User: The target, an actinomycete protein with a polymerase nucleotidyl transferase domain, has just one aromatic residue at the site: a phenylalanine in a loop. The binder is a nanobody.

Target sequence: MDLSSPMDAVVPSLEGQILRVLAATSRPMTASTIVRLVHRGSAPGVRVALRRLAGVGTIINDRIGKQYQYQANREHAAWPAIQAVVDFANGFPAQLDAKISQTVRDGLAGWPEATGNNADVTCAVFGSLARGTADAESDIDLVLVVPDATPPDMAEALSERLTARVGAFTGNQVNVLLLTAGQRDDLIKRGDALVDSWRRDARTVHGPELLNTPEEN

Starting nanobody: QVQLQESGGGLVQAGGSLRLTCALSERIRSMRAIGWFRQPPGKEREFVASLRRSDGGTHYTDSVKGRFTISRDNAENTLYLQMNSLKTEDTAVYYCAAARSNYFSLPFLIKYWGQGTQVTVSS

The predicted pose of the binder on its target:
Amino acid sequence: MDLSSPMDAVVPSLEGQILRVLAATSRPMTASTIVRLVHRGSAPGVRVALRRLAGVGTIINDRIGKQYQYQANREHAAWPAIQAVVDFANGFPAQLDAKISQTVRDGLAGWPEATGNNADVTCAVFGSLARGTADAESDIDLVLVVPDATPPDMAEALSERLTARVGAFTGNQVNVLLLTAGQRDDLIKRGDALVDSWRRDARTVHGPELLNTPEEN
Amino acid sequence: QVQLQESGGGLVQAGGSLRLTCALSERIRSMRAIGWFRQPPGKEREFVASLRRSDGGTHYTDSVKGRFTISRDNAENTLYLQMNSLKTEDTAVYYCAAARSNYFSLPFLIKYWGQGTQVTVSS
């Protein structure tokens, strides 16, 4: 799916983007405002899509002064379905982060009990998804950092669990960079370009922060 | 069990060419990235070139850009490194490598290693 436009998983059209924009407010909007907010298609294309939606009645087209203004018709029989799709699209980034974190927690449940060791597992999103530039062809880039004492087979099983479950959840390829804490620290010490990318864009979704923000203790 | 097997190394004059070949097992064909490292005399293994499975994207260390070309055959059984305009500083043991992720910059990111093949460039 296009992770920067989750609406396209259900409604891959200009009409879908218009409905998402209009669902966000009760205030009427001009076509020029909608063209600016949709960030897709041409101004003539957006106006054609607005006429189609108004013709179906899912939006209201009112003349106010010299300008037409548009708003959602929340009384339309289809509106509960439209709202459910819009809610999915708007909530998807948080649902993805929650899915990643849940997948890590589920995988850690089978690890030997050692107070603190499981709490030291970090998972973060980076790459195009973290920058907000992901498209339908983009990988989901995850970094998974485990304690140095973690058995390699257990770390690999957790990585494979992330790949499988997040892949099924999104339909995208998942690329897990599996590191021990020592390996992460070595990348930092070497000044690897990957660390610079993490500093700019990475978002920790489970466990301690990926990079040591100033904590000396 | 052998997952990667290099061949094609040898002695060559500066300015010459060599083509390294790596036979890939079935397990390696599904790996996210494959490529080449080298170990110059008295130095650590260093990245040379990589090929990403998802889009066929290639990356090269700066010192080999424009001289080396990484490629794979259509059946995905073989990885190649075409080395042109060879220099004495290219003298190293060359290793075929595979990683579970697209990240290929450092030796500890590598899951599987070949045995290595010696390339010697004489002046």

How should I read the trials?

Reply: All structures and outcomes here are computed, and none is measured. Each trial is compared with the parent, the best design so far. Numbering runs sequentially along each chain, without an antibody scheme. Residues named below with numbers up to 111 are the binder's, and higher ones are the target's.

User: Characterise the binding outcome of lysine in place of Arg32 in CDR1, with histidine in place of Tyr103 and valine in place of Phe108 in CDR3.

Reply: Impaired binding is predicted. Two aromatic side chains shrink, but neither the start nor this variant docks reliably, so contacts cannot explain the result.

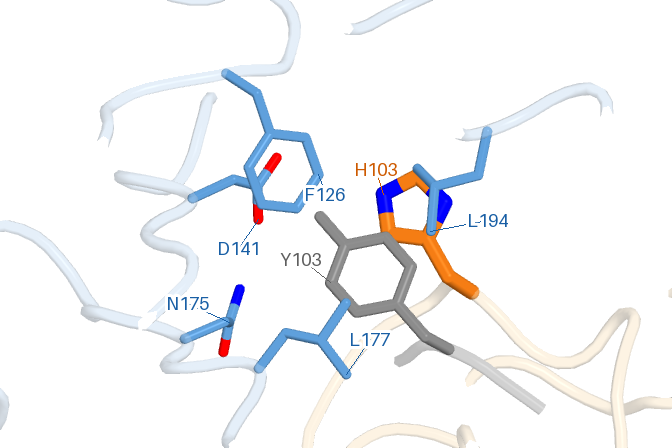
Histidine in place of Tyr103 near the target's Phe126, Asp141 and Leu177, with the old side chain gray, the new one orange and target residues blue. Throughout, dashed lines are the polar contacts of just the one model drawn; the text counts only contacts that most of the models share.

User: Would arginine in place of Ser30, serine in place of Met31 and Arg100, and valine in place of Ile110 be expected to raise or lower binding?

Reply: They are predicted to lower it. These CDR1 and CDR3 replacements move a positive charge and trim hydrophobic bulk, again with no dependable pose to interpret.

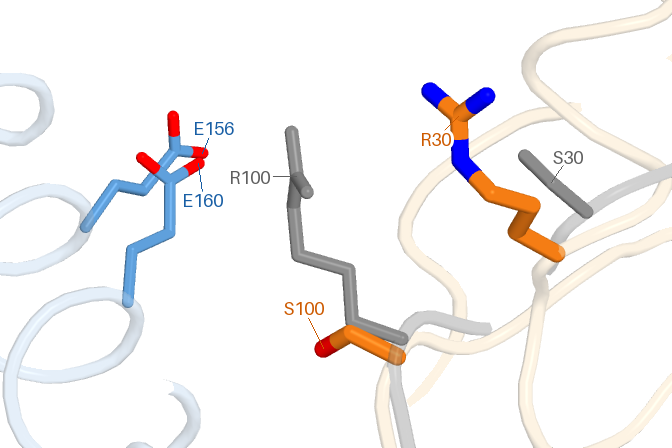
Serine in place of Arg100 and arginine in place of Ser30, with Glu156 and Glu160.

User: Does leucine in place of Arg53, in CDR2, make a stronger predicted binder?

Reply: No, it is predicted to bind about as well. Removing this charge leaves the docking uncertain, and the start remains the parent.

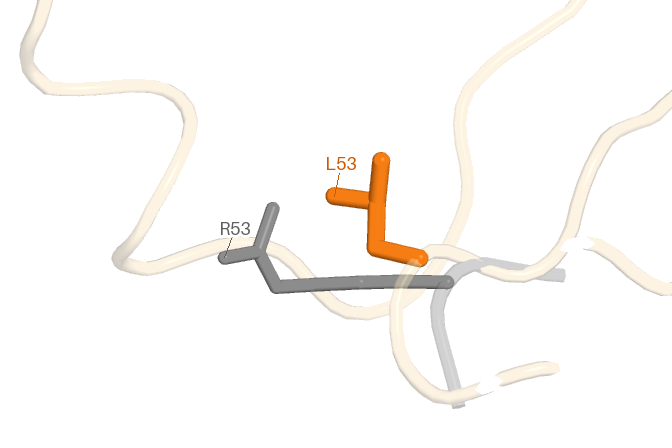
Leucine in place of Arg53, with no target residue close enough to draw.

User: Characterise the outcome of arginine in place of Asp55, also in CDR2.

Reply: Improved binding is predicted, and this becomes the parent. A credible pose appears, in which Arg55 forms salt bridges with the target's Asp135 and Glu137 and rests against the latter. Reversing the charge plausibly suits this acidic patch.

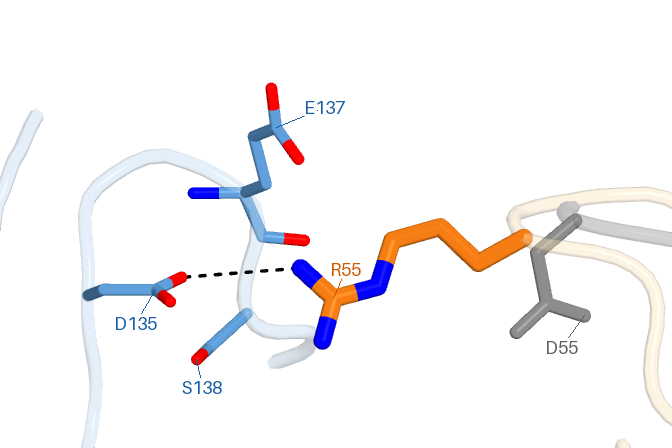
Arginine in place of Asp55, with Asp135, Glu137 and Ser138.

User: Would tryptophan in place of Tyr103 be expected to raise or lower binding?

Reply: Neither; it is predicted to leave binding unchanged, so the parent stays. Tyrosine lies against Phe126, Leu177 and Leu194 and hydrogen-bonds to Asp141 and Asn175. Tryptophan packs against all five but loses those bonds. Arg32 gains a hydrogen bond to Asn175, while Asn102 loses two and Arg55 loses its Glu137 bridge. Gains and losses may cancel.

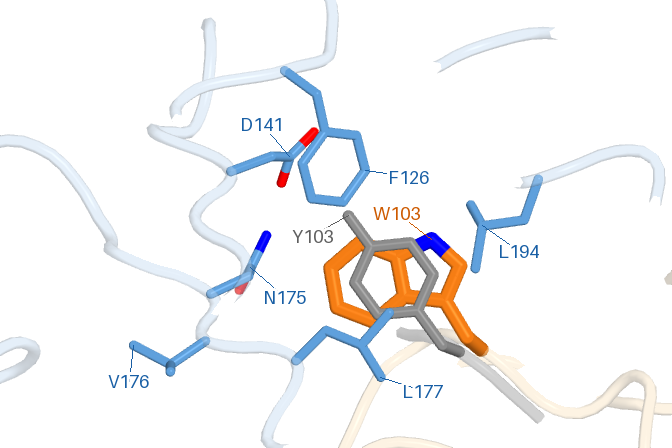
Tryptophan in place of Tyr103 among Phe126, Asp141, Asn175, Leu177 and Leu194.

User: Is predicted binding stronger with asparagine in place of Arg55, glutamine in place of Ser101, lysine in place of Asn102 and glutamate in place of Leu106?

Reply: No, it is predicted to be weaker, and the docking turns uncertain. In the parent, Arg55 has its salt bridges, Asn102 hydrogen-bonds to Asp139 and Asn175, and Leu106 lies against Leu187 and Arg190. Disturbing any of these could be responsible.

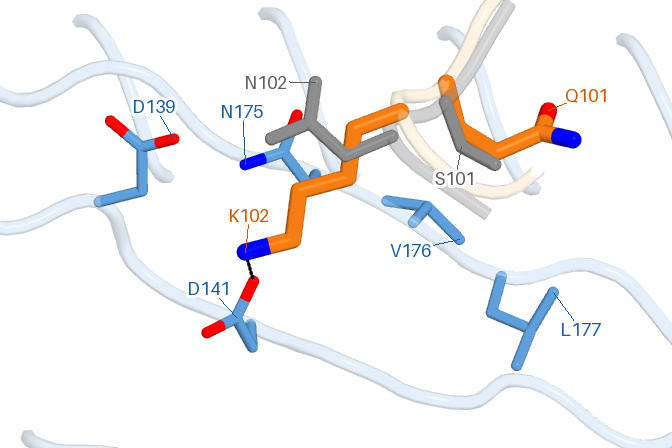
Lysine in place of Asn102 and glutamine in place of Ser101, with Asp139, Asp141, Asn175 and Leu177.

User: Characterise aspartate in place of Arg55, glycine in place of Ala99, alanine in place of Ser101 and glutamate in place of Leu106.

Reply: Impaired binding is predicted, with no settled pose. Ala99 and Ser101 contribute little direct contact. The likelier costs are returning an acid to the Asp135 and Glu137 patch and putting a charge beside hydrophobic Leu187.

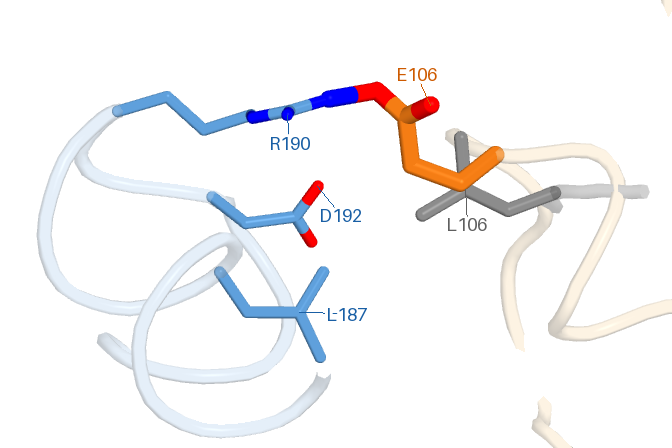
Glutamate in place of Leu106, with Leu187, Arg190 and Asp192.

User: Would proline in place of Arg53, glutamate in place of Ser54, aspartate in place of Leu106 and leucine in place of Phe108 be expected to raise or lower binding?

Reply: They are predicted to lower it sharply, and no reliable pose remains. Phe108 covers Leu179, Gln183 and Leu187, a surface leucine may fill less well. The new acids could be repelled by Asp139 and Asp192, and proline may distort CDR2.

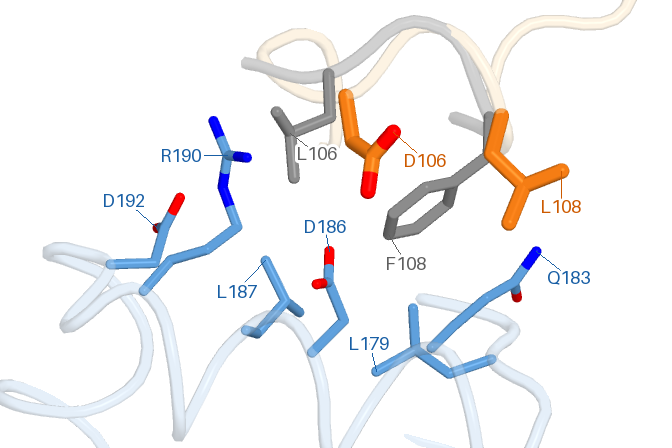
Leucine in place of Phe108 and aspartate in place of Leu106, laid onto the parent's pose near Leu179, Leu187 and Asp192.

User: Does glutamine in place of Ser101, alone, make a stronger predicted binder?

Reply: No, predicted binding is about the same, and it is not kept. Serine only grazes the strand from Asn175 to Leu177, whereas glutamine reaches Leu178 and hydrogen-bonds to its backbone. The pose shifts, gaining an Arg32 salt bridge with Glu160 but losing that between Arg55 and Glu137, apparently an even trade.

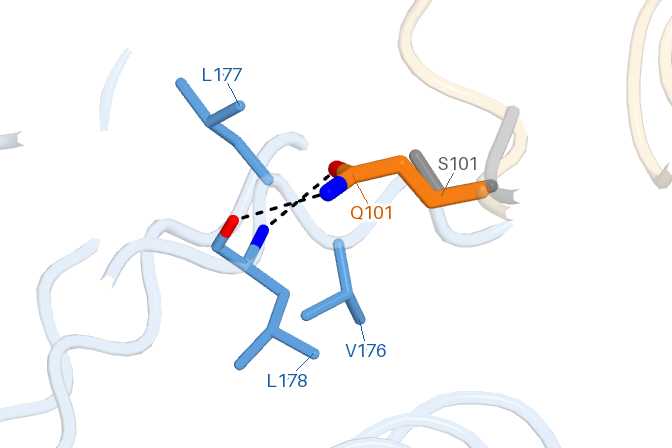
Glutamine in place of Ser101 near Val176, Leu177 and Leu178, with the old binder laid onto the new pose.

User: Characterise phenylalanine in place of Arg32, glutamate in place of Arg55, methionine in place of Ser101 and valine in place of Leu106.

Reply: Essentially unchanged binding is predicted, so the parent stays. The pose shifts, positions 32, 55 and 102 lose their contacts, and Val106 touches only Arg190. However, Met101 settles against Phe126, Asp141 and the Asn175 to Leu177 strand, while Arg53 bridges to Asp139. This seems to compensate, so Arg55 is not indispensable in every pose.

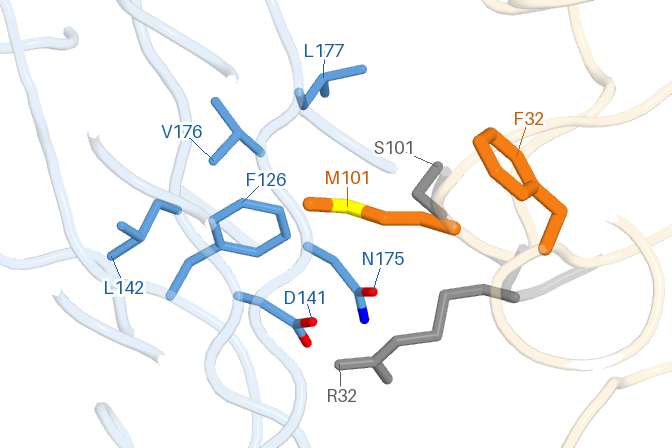
Methionine in place of Ser101 and phenylalanine in place of Arg32, with Phe126, Asp141 and Leu177, the old binder laid onto the new pose.

User: Would valine in place of Arg55, aspartate in place of Asn102 and arginine in place of Lys111 be expected to raise or lower binding?

Reply: They are predicted to lower it greatly, leaving the docking unresolved. Valine cannot form Arg55's salt bridges, and Asp102 would face Asp139, turning a hydrogen bond into probable repulsion. Arginine at least preserves the charge that pairs Lys111 with Glu156.

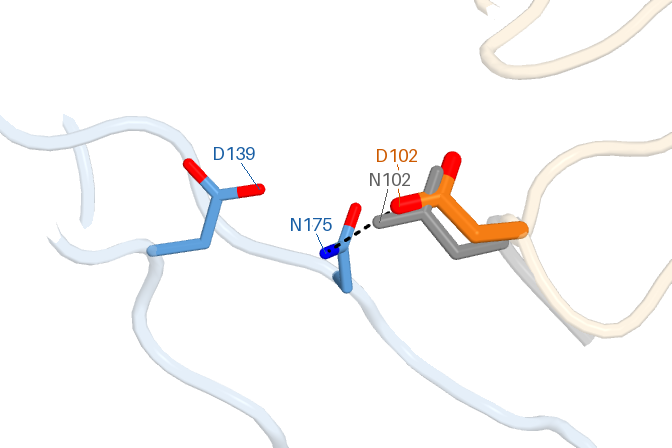
Aspartate in place of Asn102, with Asp139 and Asn175.

User: Is predicted binding stronger with glutamate in place of Arg53, alanine in place of Ser101, histidine in place of Asn102 and valine in place of Leu106?

Reply: No, it is expected to be weaker, without a trustworthy pose. Arg53 has no lasting contact in the parent, but glutamate adds negative charge near an acidic surface. Histidine may not reproduce Asn102's hydrogen bonds, and valine has less reach toward Leu187.

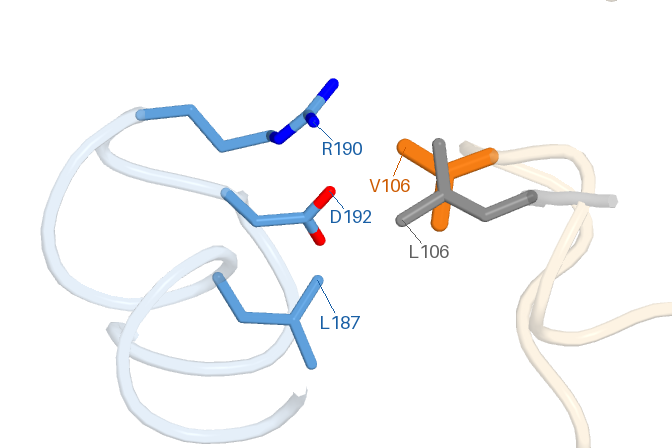
Valine in place of Leu106, with Leu187, Arg190 and Asp192.

User: Characterise tryptophan in place of Tyr103, methionine in place of Phe104 and glutamine in place of Leu106.

Reply: Greatly improved binding is predicted, making this the parent. Trp103 packs as it did alone, and position 104 makes no lasting contact either way. Gln106 retains leucine's contact with Leu187 and adds a hydrogen bond to Asp192. Framework Glu44 gains a salt bridge with Arg190, and Arg55 one with Asp139, although Asn102 loses bonds. Tryptophan alone is predicted to change little, so the gain probably involves its companions, with neither isolated.

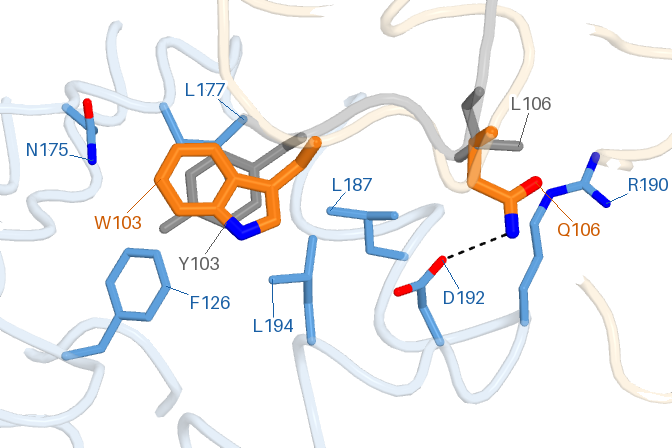
Tryptophan in place of Tyr103 and glutamine in place of Leu106, with Phe126, Leu177, Leu187 and Asp192.

User: Would threonine in place of Arg32, valine in place of Ser101, tyrosine in place of Ser105 and leucine in place of Phe108 be expected to raise or lower binding?

Reply: They are predicted to lower it sharply, with no dependable pose. Threonine is probably too short for Arg32's hydrogen bonds to Val174 and Asn175. Tyrosine may crowd the spot where Ser105 bonds to Asp192, and leucine offers less surface to Gln183, Asp186 and Leu187.

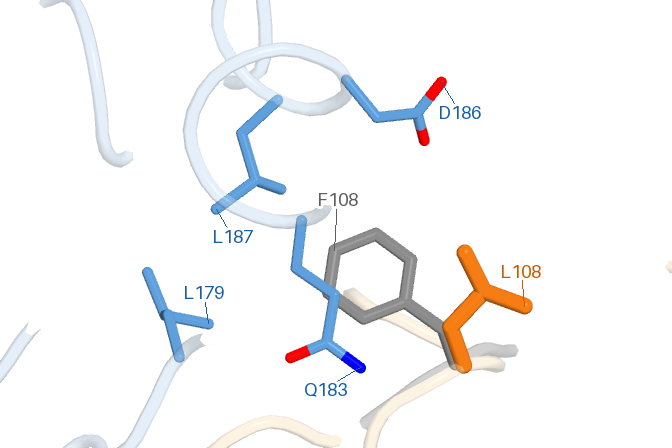
Leucine in place of Phe108, laid onto the parent's pose near Gln183, Asp186 and Leu187.

User: Is predicted binding stronger with phenylalanine in place of Arg52, serine in place of Gly57, glutamine in place of Ser101 and lysine in place of Asn102?

Reply: Yes, it is predicted to be stronger, and this becomes the parent. Phe52 rests on Asn175, where arginine had no lasting contact. Lys102 trades a hydrogen bond to Asn175 for a salt bridge with Asp141. Gln101 touches Leu177 as serine did, and position 57 stays out of contact. The new packing and charge pair plausibly help, though neither is tested alone.

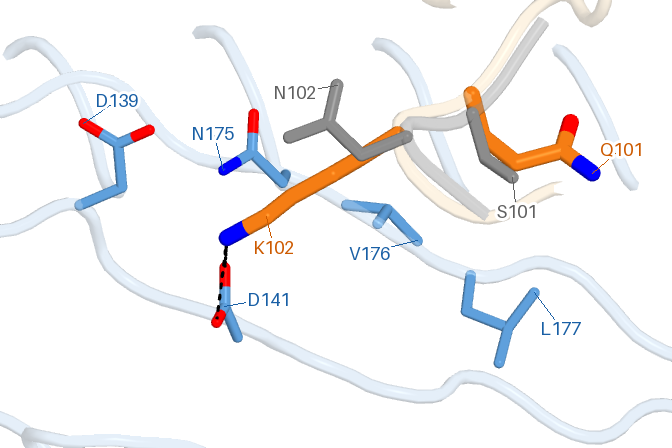
Lysine in place of Asn102 and glutamine in place of Ser101, with Asp139, Asp141, Asn175 and Leu177.

User: Characterise tryptophan in place of Phe52, glycine in place of Ser54, glutamate in place of Gln106 and aspartate in place of Phe108.

Reply: Severely impaired binding is predicted, and the docking becomes uncertain. Glycine may lose Ser54's hydrogen bond to Gln173, and tryptophan may crowd Asn175. Glu106 would face its like charge in Asp192, while Asp108 puts an acid against Leu179 and Leu187.

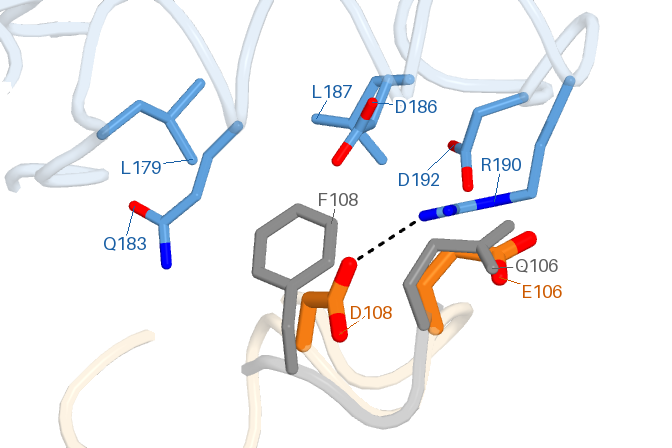
Aspartate in place of Phe108 and glutamate in place of Gln106, with Leu179, Leu187 and Asp192.

User: Which design is best overall?

Reply: The one carrying Phe52, Arg55, Ser57, Gln101, Lys102, Trp103, Met104 and Gln106. It is predicted to bind far better than the start, with a confidently modelled interface.

Final nanobody: QVQLQESGGGLVQAGGSLRLTCALSERIRSMRAIGWFRQPPGKEREFVASLFRSRGSTHYTDSVKGRFTISRDNAENTLYLQMNSLKTEDTAVYYCAAARQKWMSQPFLIKYWGQGTQVTVSS

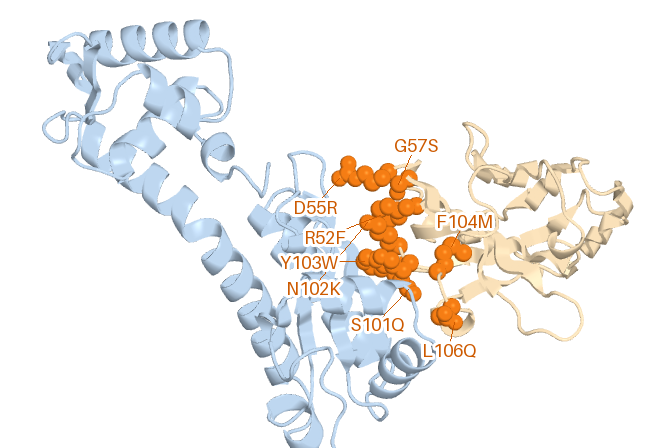
The final complex, with the target pale blue, the binder pale orange and side chains that differ from the start as orange spheres.

User: What does this target want from a binder?

Reply: The predictions favor an aromatic CDR3 core, with position 103 against Phe126, Leu177 and Leu194, and phenylalanine at 108 over Leu179 and Leu187. Around it, they favor positive side chains at 55, 100 and 102, facing Asp139, Glu156 and Asp141, and neutral hydrogen-bond donors at 105 and 106 for Asp192. Phe52 on Asn175, Ser54 at Gln173 and Glu44 opposite Arg190 complete the rim.

They disfavor acids at 102 and 106, smaller side chains at 108, and removing Arg55 without compensating contacts. These warnings rest largely on combined replacements, so each position's share remains uncertain.